# Tuning a nanobody against an Actinomycetes thioesterase superfamily protein

Target, a thioesterase superfamily protein from Actinomycetes (possibly one domain of it): MTDEQLRTRHGKSLRYMFTKVPFVAALGLELVQWDTEGVVTVRMPVSDLADNGGGTPHGGAIATLLDTAGAAAVWNGHDYERGTKGSTVSLSVNYLGAARGEAVTAEARCVRRARELNYALIEAVSESGRPVASAILTYRIVP

Starting nanobody (VHH): QVQLVESGGGVVQPGRSLRLSCAASGFPFSFRAMGWYRQAPGKQRELVASILSSPGITNYADSVKGRFTISRDNSKNTMYLQMNSLKPEDTAVYYCATVIFELGGYEEYWGQGTQVTVSS

In silico complex, binder last:
């Protein structure tokens, strides 16, 4: 597989995640940046679906943003000879602050690729740059 | 050790420009959101502008939109605030700040501030 063909396949994996995974699409999660392998930026817009009933994002919506961004960082640069079926093994979230009336942006970095297990760090800030959450994701990819 | 050092403040007449700089050290600057804040006498500190790490997403307070521009140079670990069309209402101490995520939380780091005075 040429480098061009590999990057095209990375794009297909990420596009699928943001367009064909119903819960991700319903929250309106937007892939903002994936130019650097192992790094992605994802934005969660303000929406009624994501609201906790009090004008800030629901903790479950934040967790979905973090999980999606972390998984995307793992797929962004993935060696498909190692597998094509992925699932979250664990997601550990620290909720650090509210994003009242603001979109939330997550930056995720894949920091380690083992045989099947992949590790990502995710940090999320509000549109004004205030801390919202951080997370560690363990993501497994198998044949 | 995290350090943030502002420079570029001064006394200027209305309508003039200033460029503030924030030199950063002791952390991975290119991976951190940065912000400019200001505090006028008797007022609360307010966000002026922020810039996220990637892809450089920016946000501005309504009072400075169209007049101020935030930018960063990751090769120099420096953030900038270009302040055009300055008004007396912009008079304040300007601070640069960042948030660094740690185990189970975060820490805020602030510079000592630089005075901007806009007066006839």
């Amino acid at each position: 597989m040429t480098d061009e063909q590999l990057r095209t396949r990375h794009g297909k994996s990420l596009r699928y995640m943001f367009t064909k995974v119903p819960f991700v699409a319903a929250l309106g999660l937007e892939l903002v940046q994936w130019d650097t392998e192992g790094v992605v930026t994802v934005r969660m817009p303000v929406s009624d679906l994501a609201d906790n009933g009090g004008g800030t994002p629901h903790g479950g919506a934040i967790a979905t943003l973090l999980d999606t961004a972390g998984a995307a960082a793992v797929w962004n640069g993935h060696d498909y000879e190692r597998g094509t079926k992925g699932s979250t093994v664990s997601l550990s979230v620290n909720y650090l602050g509210a994003a009242r009336g603001e979109a939330v942006t997550a930056e995720a970095r894949c920091v380690r690729r083992a045989r099947e297990l992949n590790y990502a760090l995710i940090e999320a800030v509000s549109e004004s740059g205030r801390p919202v959450a951080s997370a560690i994701l363990t993501y497994r990819i198998v044949p | 050790q995290v350090q943030l050092v502002e420079s570029g403040g001064g006394v200027v007449q209305p309508g003039r420009s200033l460029r503030l700089s924030c030199a950063a050290s002791g952390f991975p600057f290119s991976f951190r959101a940065m912000g400019w804040y200001r505090q006028a006498p008797g007022k609360q500190r307010e966000l002026v502008a922020s810039i996220l790490s990637s892809p450089g997403i920016t946000n501005y307070a309504d009072s400075v939109k169209g007049r101020f521009t935030i930018s960063r140079d990751n090769s120099k670990n420096t953030m900038y605030l270009q302040m055009n069309s300055l008004k007396p209402e912009d008079t304040a101490v300007y601070y640069c700040a960042t948030v660094i995520f740690e185990l189970g939380g975060y820490e805020e780091y602030w510079g000592q501030g630089t005075q901007v005075t806009v007066s006839s």

The site covered several strands and adjoining loops, where target L96, V125 and P131 offered nonpolar surface alongside the charged E107, R109, E123 and R130. Initially, binder L52, V99, F101 and Y106 covered the nonpolar part, while binder R32 and E108 formed salt bridges with target E123 and R130, respectively. Numbering is sequential along each chain and follows no antibody scheme.

All structures and binding changes here were computed, and none was measured. Each variant was built on and compared with the best design so far, called the parent sequence. Swaps always refer to the binder.

## The CDR3 edge

The first variant, G104F/E108R, was predicted to bind more weakly. Binder G104 had only grazed target N94 and L96, while binder E108 had paired with target R130. The variant had no reliable pose, so repulsion between the two arginines was only a plausible guess.

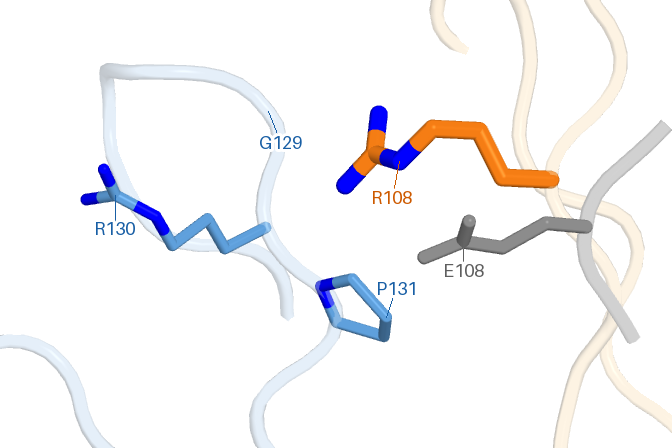
E108R near target G129, R130 and P131, with the old side chain in gray, the new one in orange and target residues in blue. Dashes in these pictures mark polar contacts in a single prediction; the text follows the consensus of the predictions, so the two can differ.

G104F/E108D came out ahead in the prediction and became the parent sequence. The shorter acid kept the salt bridge to target R130, and the new phenylalanine still only brushed target N94 and L96. This variant differed from the previous one only at binder position 108, so aspartate suited that spot better than arginine. The contacts did not explain the gain over the start.

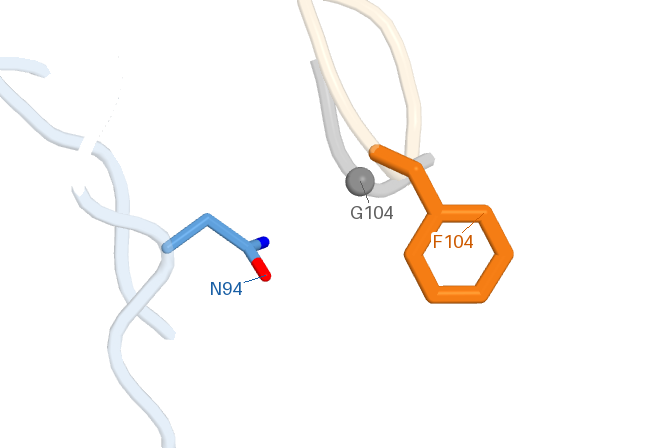
G104F beside target N94.

Y106N was predicted to be severely damaging. The tyrosine had rested on target L96 and P131, and without it the nanobody could not be placed with confidence. A broad ring probably covered these nonpolar side chains better than a small polar amide could.

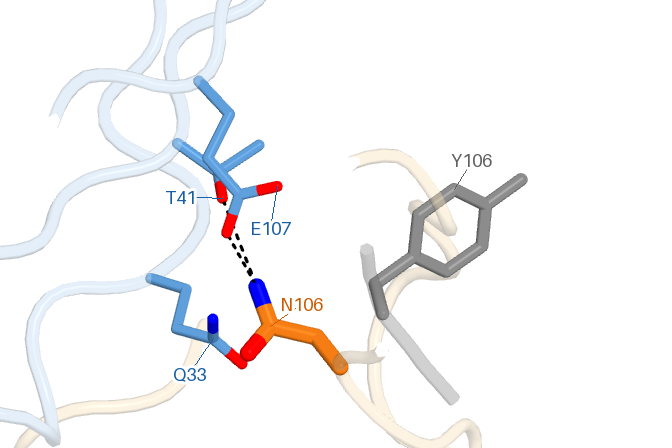
Y106N, with the old binder laid onto the new pose and target Q33, T41 and E107 drawn.

## CDR2 and the patch around target V125

The calculation favored L52F/I57V/V99I, and all three swaps were carried forward. Binder F52 kept the leucine's contacts with target T105 and V125 and added target E107. Binder V57 settled against target V32 and Q33, where isoleucine had only skimmed V32, and binder I99 stayed on target P131.

Backbone hydrogen bonds also appeared between binder F31 and target R109, and between binder S53 and target E107. The loops seemed to sit more snugly on the strands, though no single swap could be credited.

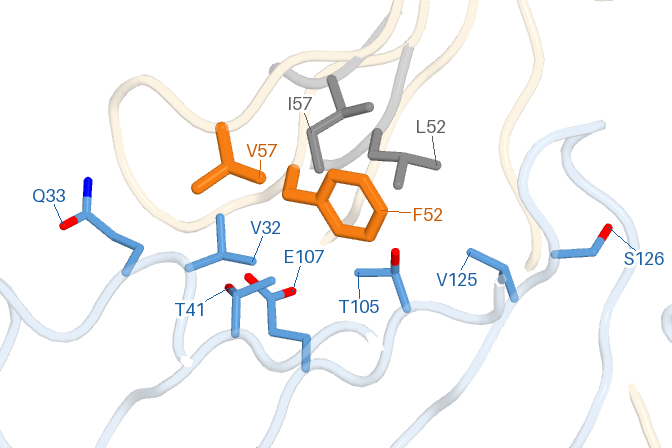
L52F and I57V among target V32, Q33, T105, E107 and V125.

P55Q/I99R fell far behind in the prediction. Binder P55 had made a backbone hydrogen bond to target Q33, and binder I99 had lain against target P131. No trustworthy pose emerged. Pushing a charge onto nonpolar surface near target R130 may have been costly, but so may losing the proline's rigidity.

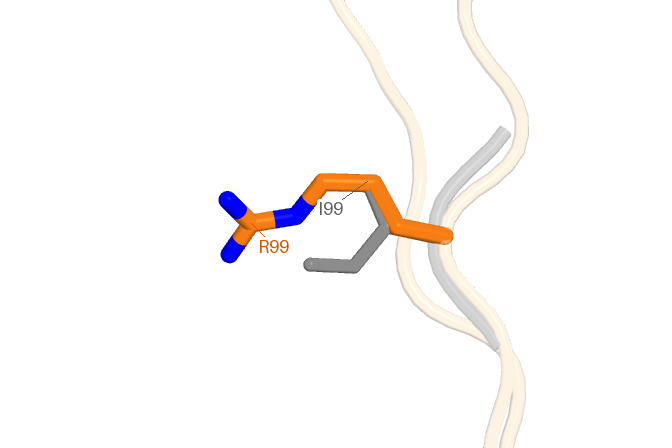
I99R, with the old binder laid onto the new pose and no target residue close enough to draw.

A33Y/D108E was predicted to bind more tightly and became the parent sequence. The alanine had made no consistent contact, whereas the tyrosine reached target V125. The restored glutamate merely grazed target P131, so the salt bridge to target R130 was gone, as was binder F31's backbone hydrogen bond to target R109. The added nonpolar coverage may have outweighed both losses.

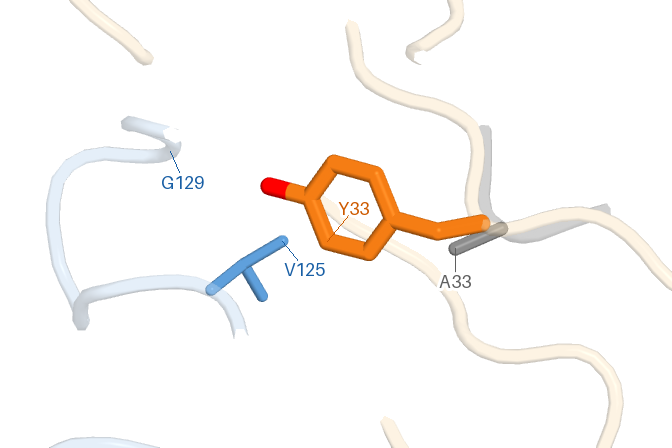
A33Y next to target V125 and G129.

## The surface around target L96 and P131

I99V/G105I/Y106V was strongly disfavored by the calculation. In the parent sequence, I99 and Y106 had shared target P131, and the tyrosine also covered target L96, which binder G105 lightly touched. The variant gave no dependable pose. Loss of the ring was a reasonable suspect given Y106N, although the other swaps could have contributed.

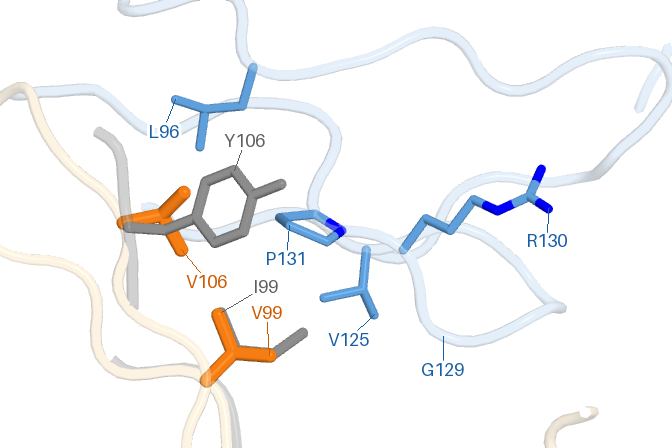
Y106V and I99V with target L96, V125 and P131.

For F31W/F101G, the prediction was much weaker binding. Binder F31 had leaned on target R109, and binder F101 had spanned target L96, E123, P131 and S134. The new complex was too uncertain to read. Glycine presumably left a hole and loosened CDR3, but its effect could not be separated from the tryptophan's.

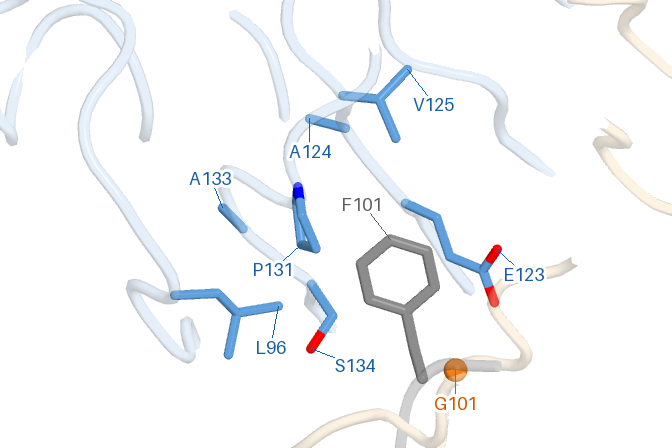
F101G amid target L96, E123, P131 and S134.

S54D/Y106N was predicted to be deleterious. The aspartate stayed against target Q33 and hydrogen-bonded to it, but lost the serine's hydrogen bonds to target E107, perhaps because the two acids repelled each other. This time the asparagine still lay on target L96 and P131, though it offered less nonpolar surface than tyrosine. Either swap could have been responsible.

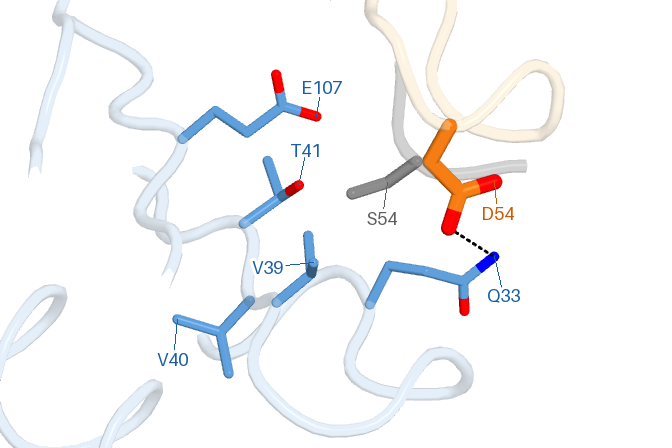
S54D near target Q33, T41 and E107.

## CDR1, CDR2 and the charged strand residues

F31E, made alone, was predicted to be beneficial and was kept. Both the old and new side chains rested against target R109, so the contacts did not explain the gain. An acid beside arginine plausibly improved the electrostatics, although no salt bridge was seen.

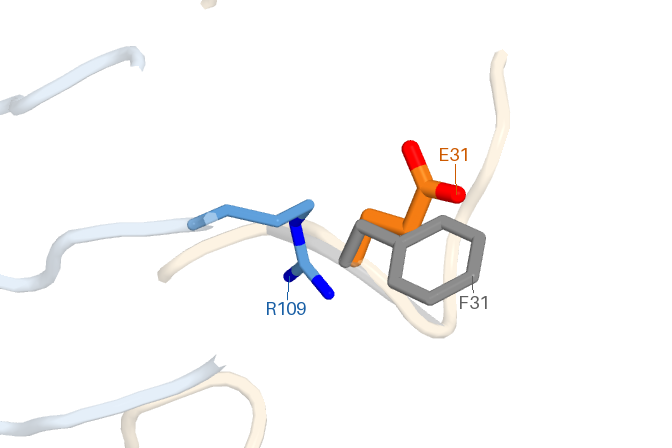
F31E beside target R109.

S53G/N59D/I99L was predicted to bind far more weakly. The glycine lost the serine's hydrogen bonds to target E107 and hardly reached it. Binder position 59 traded a hydrogen bond to the backbone of target E127 for a salt bridge with target R43, and the leucine added target V125 while keeping P131.

Binder F52 and P55 also gained contacts with target E123 and Q33, respectively. These additions apparently could not make up for the lost hydrogen bonds, or else the leucine fitted poorly.

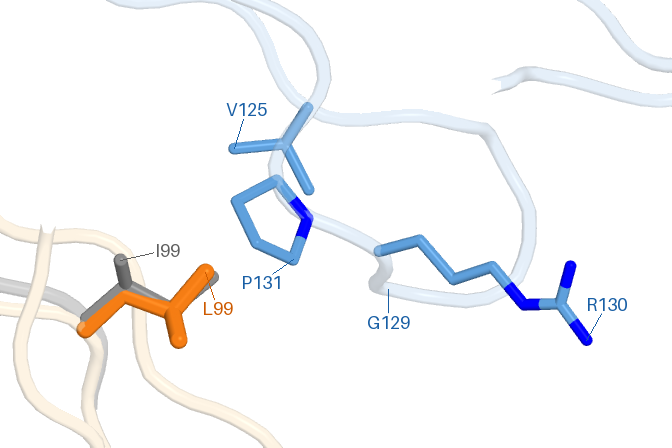
I99L with target V125, G129, R130 and P131.

R32Y/I99L/E108T came out far behind in the prediction. Neither the tyrosine nor the threonine held a steady contact, which removed the salt bridge to target E123 and a glancing touch on target P131. The leucine again reached target V125 and P131, while binder F52 left target V125 and binder E31 left target R109. The broken charge pair was a likely cause, though the leucine may also have disturbed its neighbors.

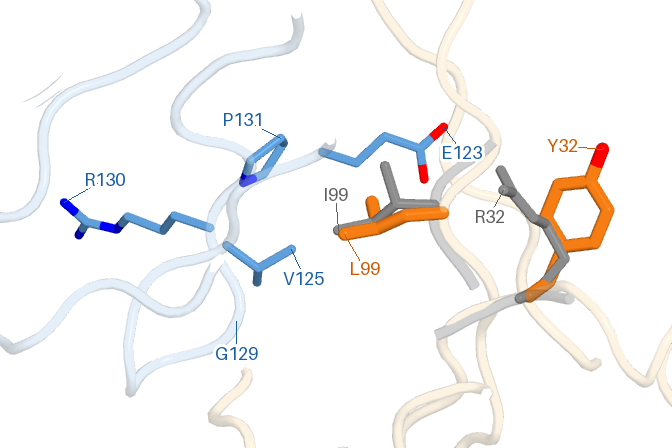
I99L and R32Y with target E123, V125 and P131.

## CDR2 and the flanking loops

The calculation heavily disfavored F52V. The phenylalanine had stretched across target T105, E107 and V125, whereas valine reached only E107. Binder I99 picked up target V125, evidently without compensating. Valine was probably too short to span this part of the sheet.

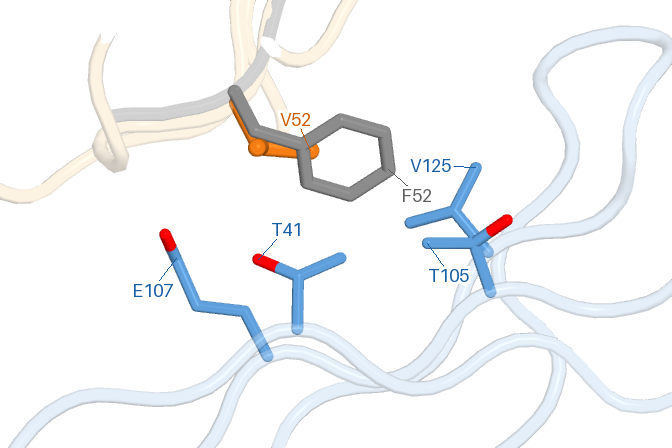
F52V facing target T41, T105, E107 and V125.

V57T/G105Y/Y106I was predicted to be highly deleterious. The threonine kept target V32 and T41 and hydrogen-bonded to the latter, but let go of target Q33. Binder Y105 found no steady partner, where glycine had brushed target L96. Binder I106 still touched target L96 and P131, while binder F101 lost target S134. The result fitted a preference for a ring at binder position 106, without isolating it.

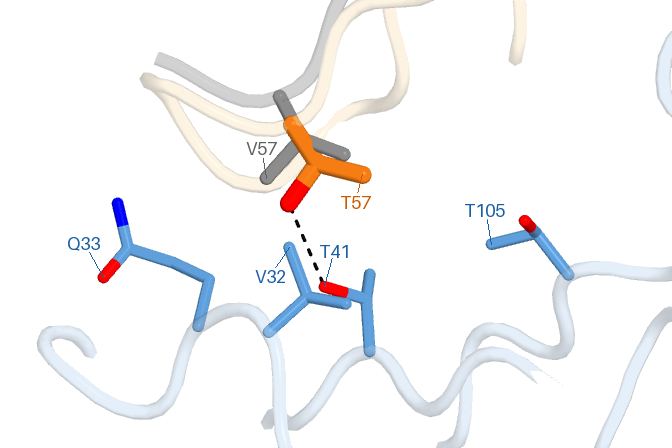
V57T among target V32, Q33, T41 and T105.

R32K/S54T/P55G was predicted to be advantageous and became the parent sequence. Lysine preserved the salt bridge to target E123, and threonine lay against target T36, where serine had touched target Q33. Binder position 55 had no stable contact before or after. Glycine may have let CDR2 relax, but the contacts did not single out a cause.

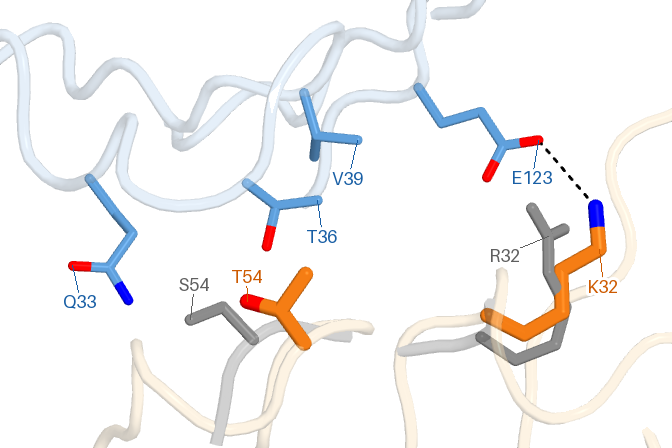
S54T and R32K with target Q33, T36, V39 and E123.

## The whole interface

That last variant was the best overall, with a confidently modelled interface and much tighter predicted binding than the start. It carried F31E/R32K/A33Y/L52F/S54T/P55G/I57V/V99I/G104F, with binder position 108 back at glutamate.

Final sequence: QVQLVESGGGVVQPGRSLRLSCAASGFPFSEKYMGWYRQAPGKQRELVASIFSTGGVTNYADSVKGRFTISRDNSKNTMYLQMNSLKPEDTAVYYCATIIFELFGYEEYWGQGTQVTVSS

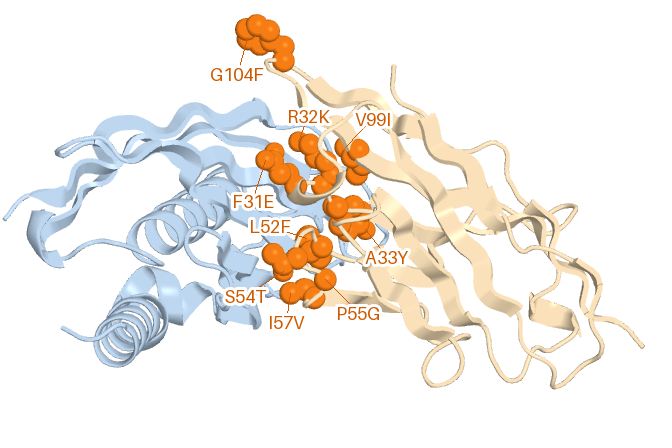
The final complex, with the target in pale blue, the binder in pale orange and side chains that differ from the start as orange spheres.

The predictions favored aromatic cover for this target's nonpolar surface. Single swaps supported binder F52 over target T105, E107 and V125, and binder Y106 over target L96 and P131. Evidence for binder F101 over target L96 and P131, and for binder Y33 on target V125, came only from combined swaps. The same held for the branched nonpolar side chains, binder I99 on target P131 and binder V57 on target V32, Q33 and T41.

Around that core, the predictions favored complementary polar groups: an acid at binder 31 beside target R109, lysine or arginine at binder 32 for target E123, and serine at binder 53 to hydrogen-bond with target E107 and R109. The salt bridge to target R130 appeared dispensable. The changes to avoid, going by the disfavored variants, were removing the rings at binder 52, 101 or 106 and, less certainly, losing the charge at 32 or the serine at 53, or placing aspartate at 54, leucine or arginine at 99, or arginine at 108.